The starting design is a 74-residue minibinder set against a bacterial transcriptional regulator of the AsnC family. Its first strand pairs with a target strand, while a helix lies across the neighbouring surface. All structures and binding changes here come from computational prediction, not measurement.

Target sequence: MQDKLDAVDREILRMLEKDAKTVVKTMAERLKMTKTPIYERIRRLEQEGVIKQYTAIVAKEMVEASITVFSFVSLEAQKGHLMDNFLSSVKALDEVVECFVVGGEFDFLLKVVVKDLNAYYDFAKTSIASLPNIGAVKSAFVLHEVKDETAFPLL

Starting binder sequence: GKDDKFQYLELYFDKDGNSKIYVAYESKDGKEHSYSKNYKKEQEEKNRKVLVAAFRAAKDEKDGEKAEQILKDN

The predicted pose of the binder on its target:
């Protein structure tokens, strides 16, 4: 099922993930192909949704100060509709940039980005801990970002 | 390499709104330290200031011992 992508498709994706501005001429030279088939493959990858979007990665520290916090949340009762209610509430929160259902001691892991610690404290109390069915909120503060990669490793 | 690589700071809220702040670090002599203190929700403004000060010590100053002392003093 995953074999709809061939080796040429995968190499195009690798090049675009490293640099979305990679020109087709460069791809053609590296792949020893003419340009037209590469254009056609990119268009297909976009149309089929393999390439979801193109975006810019911003160096947040050069724009304004922010902190990243990983918030682990447990619910008191783990019933399907209550979990769905929590997820719907979290989807509406701009401060939450990622949310995962996880196994173990906690039910959810949130990646939260706010401007400072005071903002996080208010967010955690008023937007998360105040929700119905909350058991506990554990906040692990990111002190250093050692590695932050957005490229998908294409094997 | 800095000896601050092992610093760790956490904030817990329970269902009743009470909190706990936890810090762990490795001192220059290689010994590992950890400390936590519980804080009542009725002292929210104080608790917030303690957290902010401890976070500054741990992140900006890379000084786990100072962060621990801030918790102990407040």
């Amino acid at each position: 099922m995953q074999d709809k992508l061939d080796a040429v498709d995968r190499e195009i994706l690798r090049m675009l993930e490293k640099d979305a501005k990679t020109v087709v001429k460069t791809m053609a030279e590296r792949l020893k192909m003419t340009k037209t088939p590469i254009y056609e493959r990119i268009r297909r990858l976009e149309q089929e949704g393999v390439i979801k979007q193109y975006t810019a990665i911003v160096a947040k520290e050069m724009v304004e100060a922010s902190i990243t916090v990983f918030s682990f949340v447990s619910l008191e009762a783990q019933k399907g509709h209550l979990m769905d209610n929590f997820l719907s509430s979290v989807k509406a929160l701009d401060e939450v940039v990622e949310c995962f259902v996880v196994g173990g001691e906690f039910d959810f892991l949130l990646k939260v980005v706010v401007k400072d610690l005071n903002a996080y404290y208010d967010f955690a109390k008023t937007s998360i801990a105040s929700l119905p069915n909350i058991g506990a909120v554990k906040s692990a503060f990111v002190l250093h970002e050692v590695k932050d990669e957005t490229a998908f490793p294409l094997l | 390499g800095k000896d601050d690589k092992f610093q760790y700071l956490e904030l817990y809220f329970d269902k009743d709104g009470n909190s706990k702040i936890y810090v762990a670090y490795e001192s220059k002599d290689g010994k590992e330290h950890s400390y936590s203190k519980n804080y009542k929700k009725e002292q929210e403004e104080k608790n917030r200031k303690v957290l902010v000060a401890a976070f500054r010590a741990a992140k900006d100053e890379k000084d786990g011992e100072k962060a621990e002392q801030i918790l102990k003093d407040n």

Binder residues Leu9, Leu11, Phe13 and Lys15 form a ladder of backbone hydrogen bonds with target Phe141, Ser139, Val137 and Gly135, respectively. On the binder's helix, Leu51, Val52, Phe55 and Lys59 cover a largely hydrophobic target patch that includes Leu117, Tyr121, Phe141 and Leu143. Binder Glu44 and Arg48 add salt bridges to target Lys125 and Asp122. Each mutant is compared with the parent sequence, meaning the best design so far.

True or false: changing phenylalanine 55 to leucine costs the binder some predicted binding?

Result: False; predicted binding is retained. The smaller helix residue keeps target Leu117 and Phe141 but no longer reaches Ile67 or Leu143, while binder Asn47 gains a hydrogen bond to target Tyr121. The ring appears dispensable, but only improvements are carried forward, so Phe55 stays.

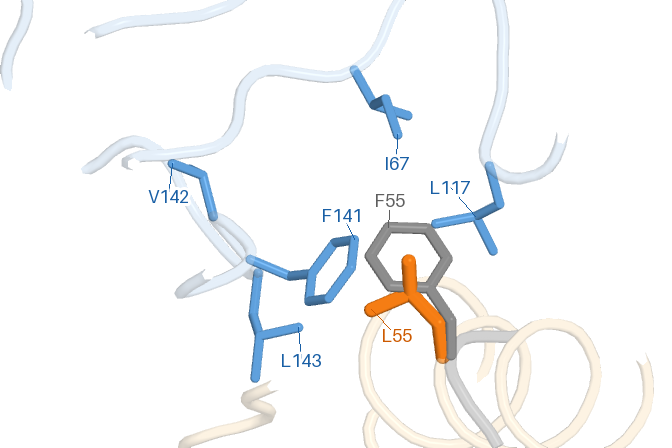
Phenylalanine 55 (gray) to leucine (orange), with target Ile67, Leu117, Phe141 and Leu143 in blue. Here and below, any dashes link polar atoms that lie close in one sampled model; the text goes by what most predictions agree on, which may be fewer bonds.

Does tyrosine 12 to phenylalanine tighten or loosen the modelled complex?

Result: Neither; it is about unchanged. Either ring rests against target Lys138 from the binder's strand, suggesting that the hydroxyl contributes little.

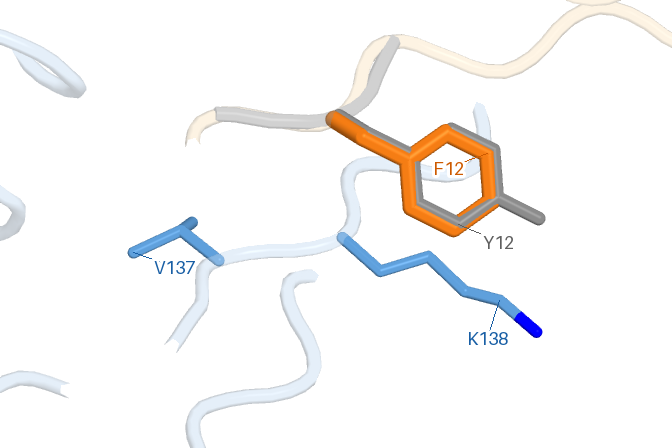
Tyrosine 12 to phenylalanine, with target Val137 and Lys138.

How does the lysine 15 to methionine mutant fare against the parent sequence?

Result: It fares about equally in the prediction. This loop residue keeps its backbone bond to target Gly135 and adds contact with Glu76, while binder Glu10 slips away from target Ala140.

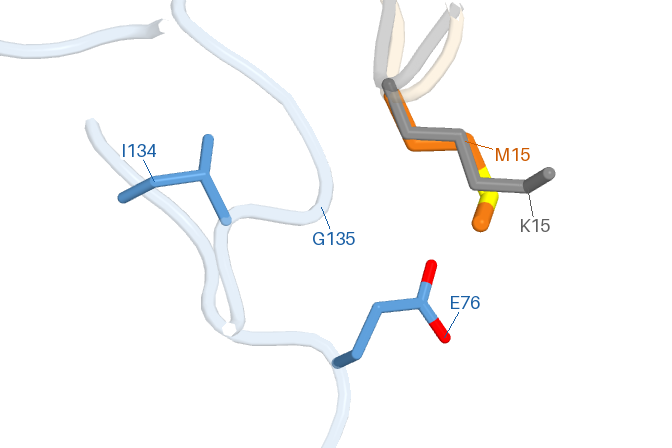
Lysine 15 to methionine, with target Glu76, Ile134 and Gly135.

Where does arginine 48 to asparagine belong: stronger binder, weaker binder, or no change?

Result: Weaker binder, as modelled, so Arg48 stays. Asparagine still hydrogen-bonds to target Asn118 and touches Tyr121, but the salt bridge to Asp122 disappears. Binder Phe13 and Leu51 also lose contact with target Lys125 and Tyr121, respectively. A long, positive side chain probably suits the acidic Asp122 better than a short, neutral one.

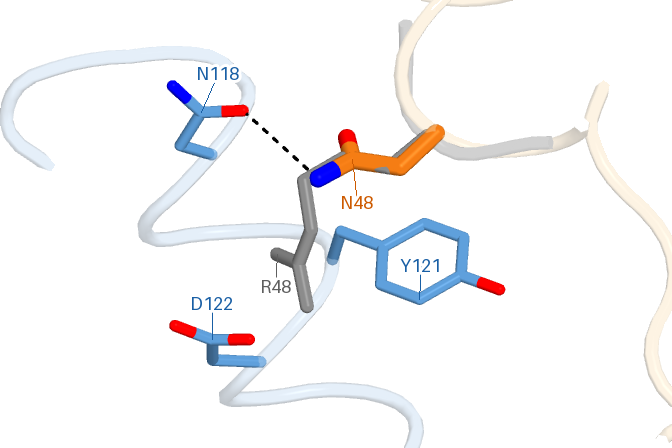
Arginine 48 to asparagine, with target Asn118, Tyr121 and Asp122.

Should asparagine 47 to threonine be avoided?

Result: No, it boosts predicted binding, and Thr47 enters the parent sequence. Both helix residues only graze target Tyr121. Binder Arg48 gains a hydrogen bond to target Asn118, while binder Phe13 and Leu51 shed the same contacts as in the previous mutant. These shifts do not clearly explain the gain.

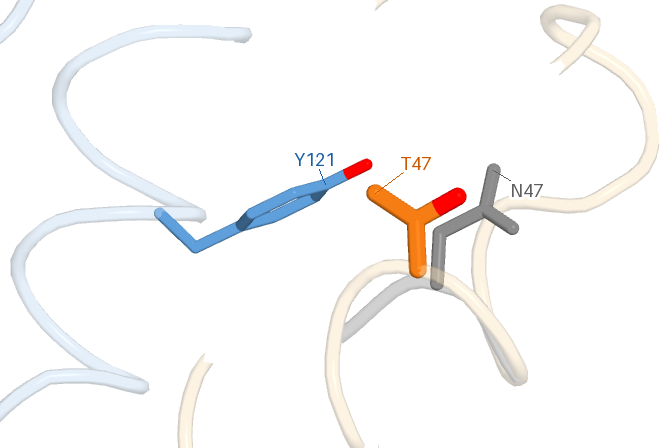
Asparagine 47 to threonine, with target Tyr121.

Is leucine 9 to tryptophan likely to hurt the interaction?

Result: Yes, it is predicted to hurt, and Leu9 stays. Tryptophan touches target Leu117 as well as Phe141, but loses the backbone bond to Phe141. Although binder Leu11 gains another hydrogen bond to target Ser139, the bulky ring may disturb this end of the strand pairing.

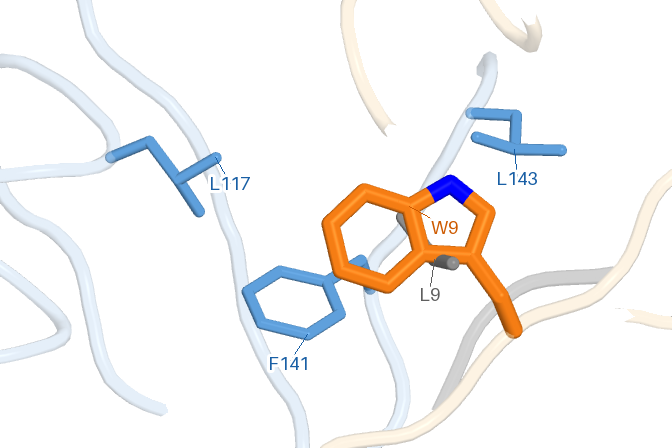
Leucine 9 to tryptophan, with target Leu117, Phe141 and Leu143.

True or false: leucine 11 to threonine sacrifices some predicted binding?

Result: False; computed binding holds about level. The smaller, more polar residue gives up target Tyr121 but keeps its contact with Phe141 and its backbone bond to Ser139. That bond may matter more here than side-chain reach.

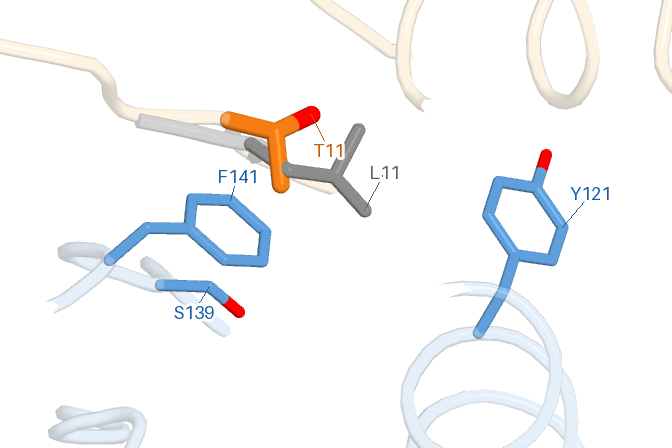
Leucine 11 to threonine, with target Tyr121, Ser139 and Phe141.

In the model, does glutamate 10 to phenylalanine tighten or loosen the complex?

Result: Neither; the modelled complex holds much as before. The ring lies against target Lys138 and Ala140, as glutamate does, but cannot form the salt bridge to Lys138. Either that bridge is worth little or the ring makes up for it.

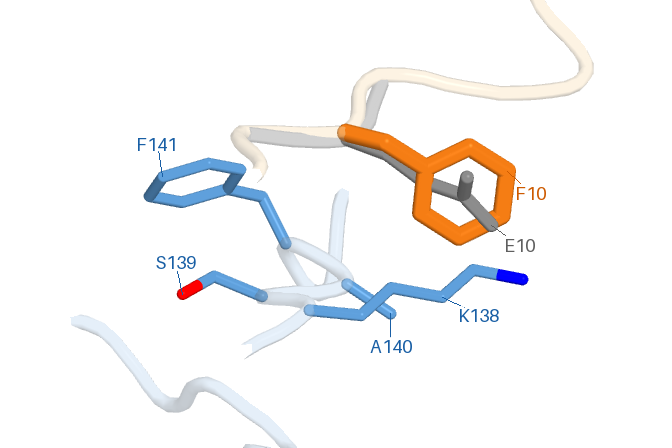
Glutamate 10 to phenylalanine, with target Lys138 and Ala140.

How does leucine 11 to methionine compare with the parent sequence?

Result: The two are predicted to fare about equally. Methionine, similarly hydrophobic, preserves leucine's contacts with target Tyr121 and Phe141 and its backbone bond to Ser139.

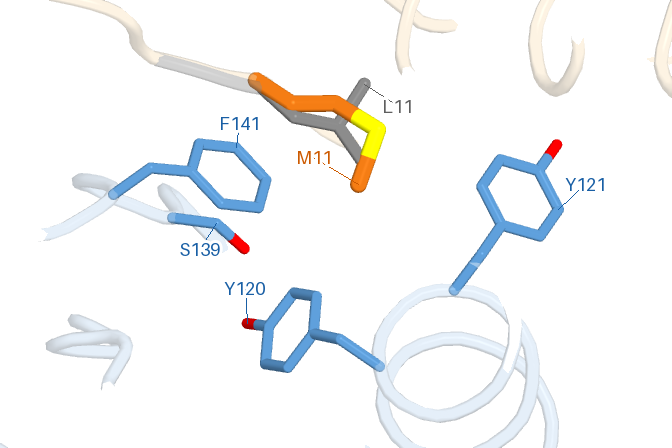
Leucine 11 to methionine, with target Tyr121, Ser139 and Phe141.

Which bin fits lysine 59 to arginine: stronger binder, weaker binder, or no change?

Result: No appreciable change is predicted. One long, positive helix residue replaces another against target Leu143. Elsewhere, the binder's strand picks up contacts with target Ala136 and Lys125, while its Arg48 loses a hydrogen bond to target Asn118.

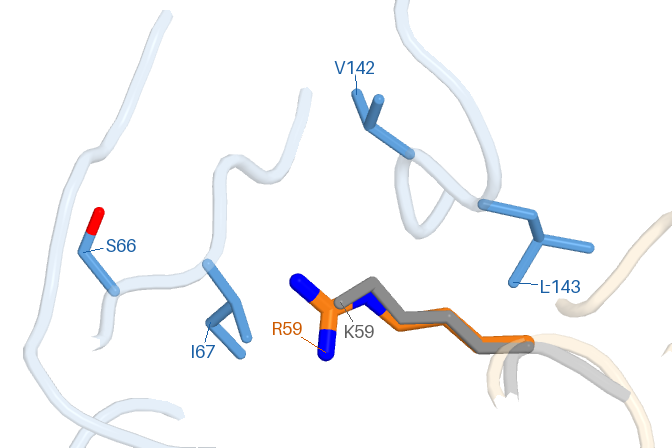
Lysine 59 to arginine, with target Ile67, Val142 and Leu143.

Is glutamine 7 to methionine a change to avoid?

Result: Not necessarily; it is neutral in the model. Both strand residues merely brush target Leu143, so their polarity probably counts for little. A new contact between binder Tyr8 and target Ala140 brings no evident benefit.

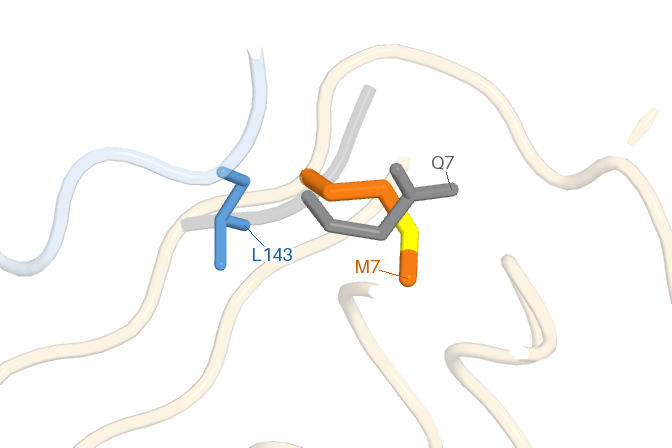
Glutamine 7 to methionine, with target Leu143.

Would you expect leucine 51 to phenylalanine to harm the interaction?

Result: Yes, predicted binding falls, and Leu51 stays. Both helix residues touch target Leu117 and Phe141, but binder Leu9 now loses its packing and backbone bond with Phe141. The larger ring may crowd the strands apart there, outweighing new contacts at binder Leu11 and Phe13.

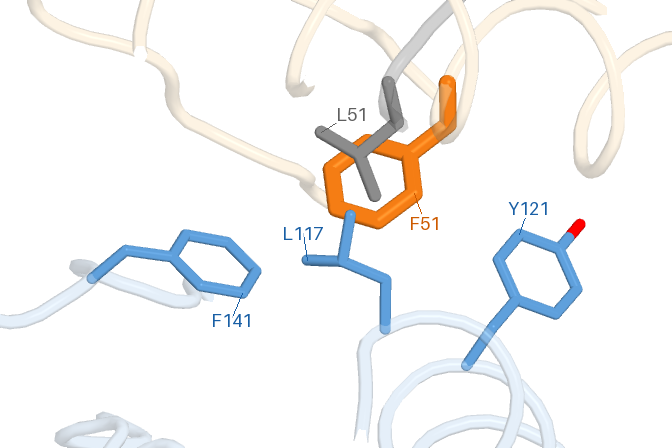
Leucine 51 to phenylalanine, with target Leu117, Tyr121 and Phe141.

True or false: phenylalanine 13 to isoleucine reduces predicted binding?

Result: False; the mutant gains predicted binding and becomes the parent sequence. Isoleucine keeps the backbone bond to target Val137 and trades contacts with Tyr121 and Ala124 for Lys125. That target lysine loses its salt bridge to binder Glu44 and bonds to the backbone of binder Gly17, while binder Tyr12 reaches target Ala136. Beta-branched residues favor strands, so isoleucine may help this segment settle against the target.

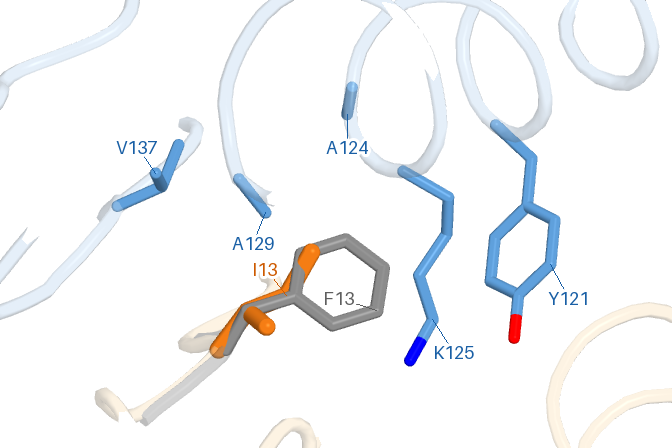
Phenylalanine 13 to isoleucine, with target Tyr121, Ala124, Lys125 and Val137.

Is the modelled complex tighter or looser after changing lysine 59 to leucine?

Result: It is tighter in the model, and Leu59 joins the parent sequence. Leucine touches target Leu143, as lysine and arginine do, but an uncharged side chain plausibly suits that hydrophobic neighbour better. Strand contacts shift too: binder Leu9 packs against target Leu143 instead of Phe141, binder Ile13 gains target Ala124 and Ala129, and binder Leu11 leaves target Tyr121 and Phe141.

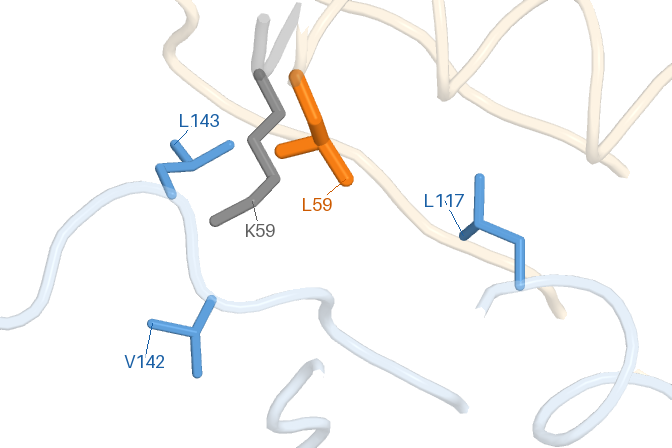
Lysine 59 to leucine, with target Leu117, Val142 and Leu143.

How does arginine 56 to histidine fare against the parent sequence?

Result: About equally, by prediction. Arginine only skims target Leu117 and Asn118, and histidine skims just Leu117, so this helix position seems to have little to lose.

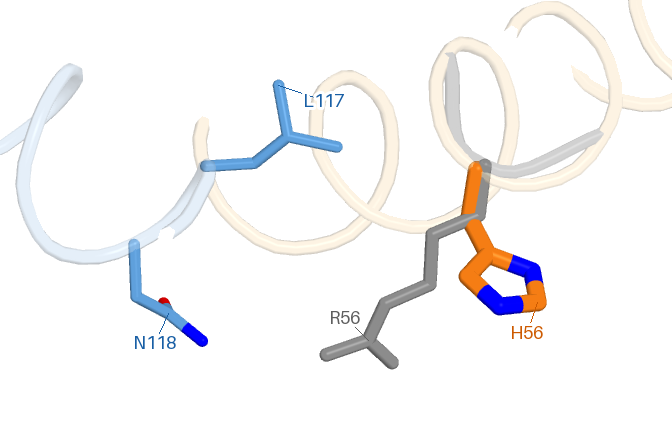
Arginine 56 to histidine, with target Leu117 and Asn118.

How would you sort valine 52 to arginine: stronger binder, weaker binder, or no change?

Result: Weaker binder, in the prediction, so Val52 stays. Valine nestles against target Leu117 and Asn118, whereas arginine touches Leu117 and hydrogen-bonds to Asn118. The binder's strand regains packing against target Phe141 and Tyr121 but loses it at Leu143, and binder Glu44 loses a hydrogen bond to target Tyr121. A long, charged residue may fit poorly beside the hydrophobic patch.

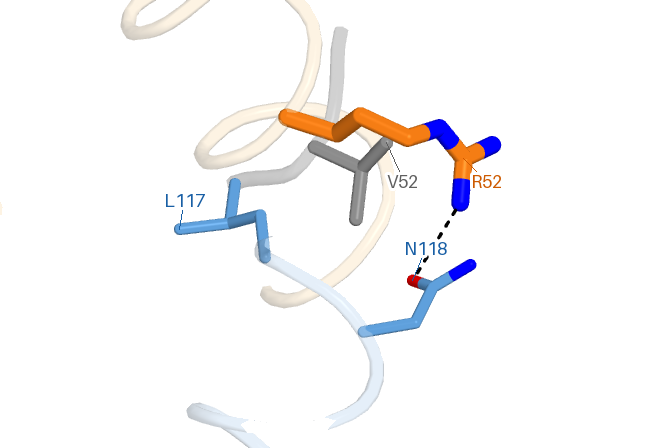
Valine 52 to arginine, with target Leu117 and Asn118.

The best design combines asparagine 47 to threonine, phenylalanine 13 to isoleucine and lysine 59 to leucine. It is predicted to bind far better than the starting design, with a confidently modelled interface.

Final binder sequence: GKDDKFQYLELYIDKDGNSKIYVAYESKDGKEHSYSKNYKKEQEEKTRKVLVAAFRAALDEKDGEKAEQILKDN

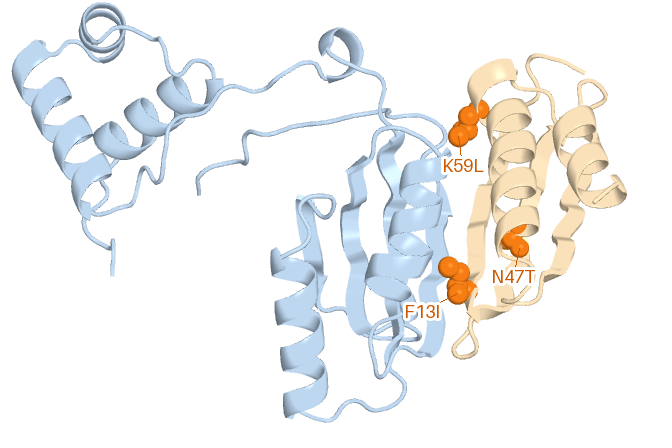
The final complex, with the target pale blue, the binder pale orange and the changed side chains as orange spheres.

Against this target, the predictions favor an unbroken backbone ladder from binder positions 9, 11, 13 and 15 to target Phe141, Ser139, Val137 and Gly135. They prefer isoleucine at 13, facing target Ala124, Lys125 and Ala129, and leucine at 59, facing target Leu143. Along the binder's helix, they favor threonine at 47 beside target Tyr121, arginine at 48 to pair with target Asp122, and modest hydrophobic residues at 51 and 52. Position 55 accepts phenylalanine or leucine against target Leu117 and Phe141, and binder positions 7, 10, 11, 12, 15 and 56 tolerate the changes tried.

The predictions argue against a short, neutral residue at 48, a long, charged one at 52, and bulky rings at 9 or 51, both of which come with the loss of the backbone bond to target Phe141.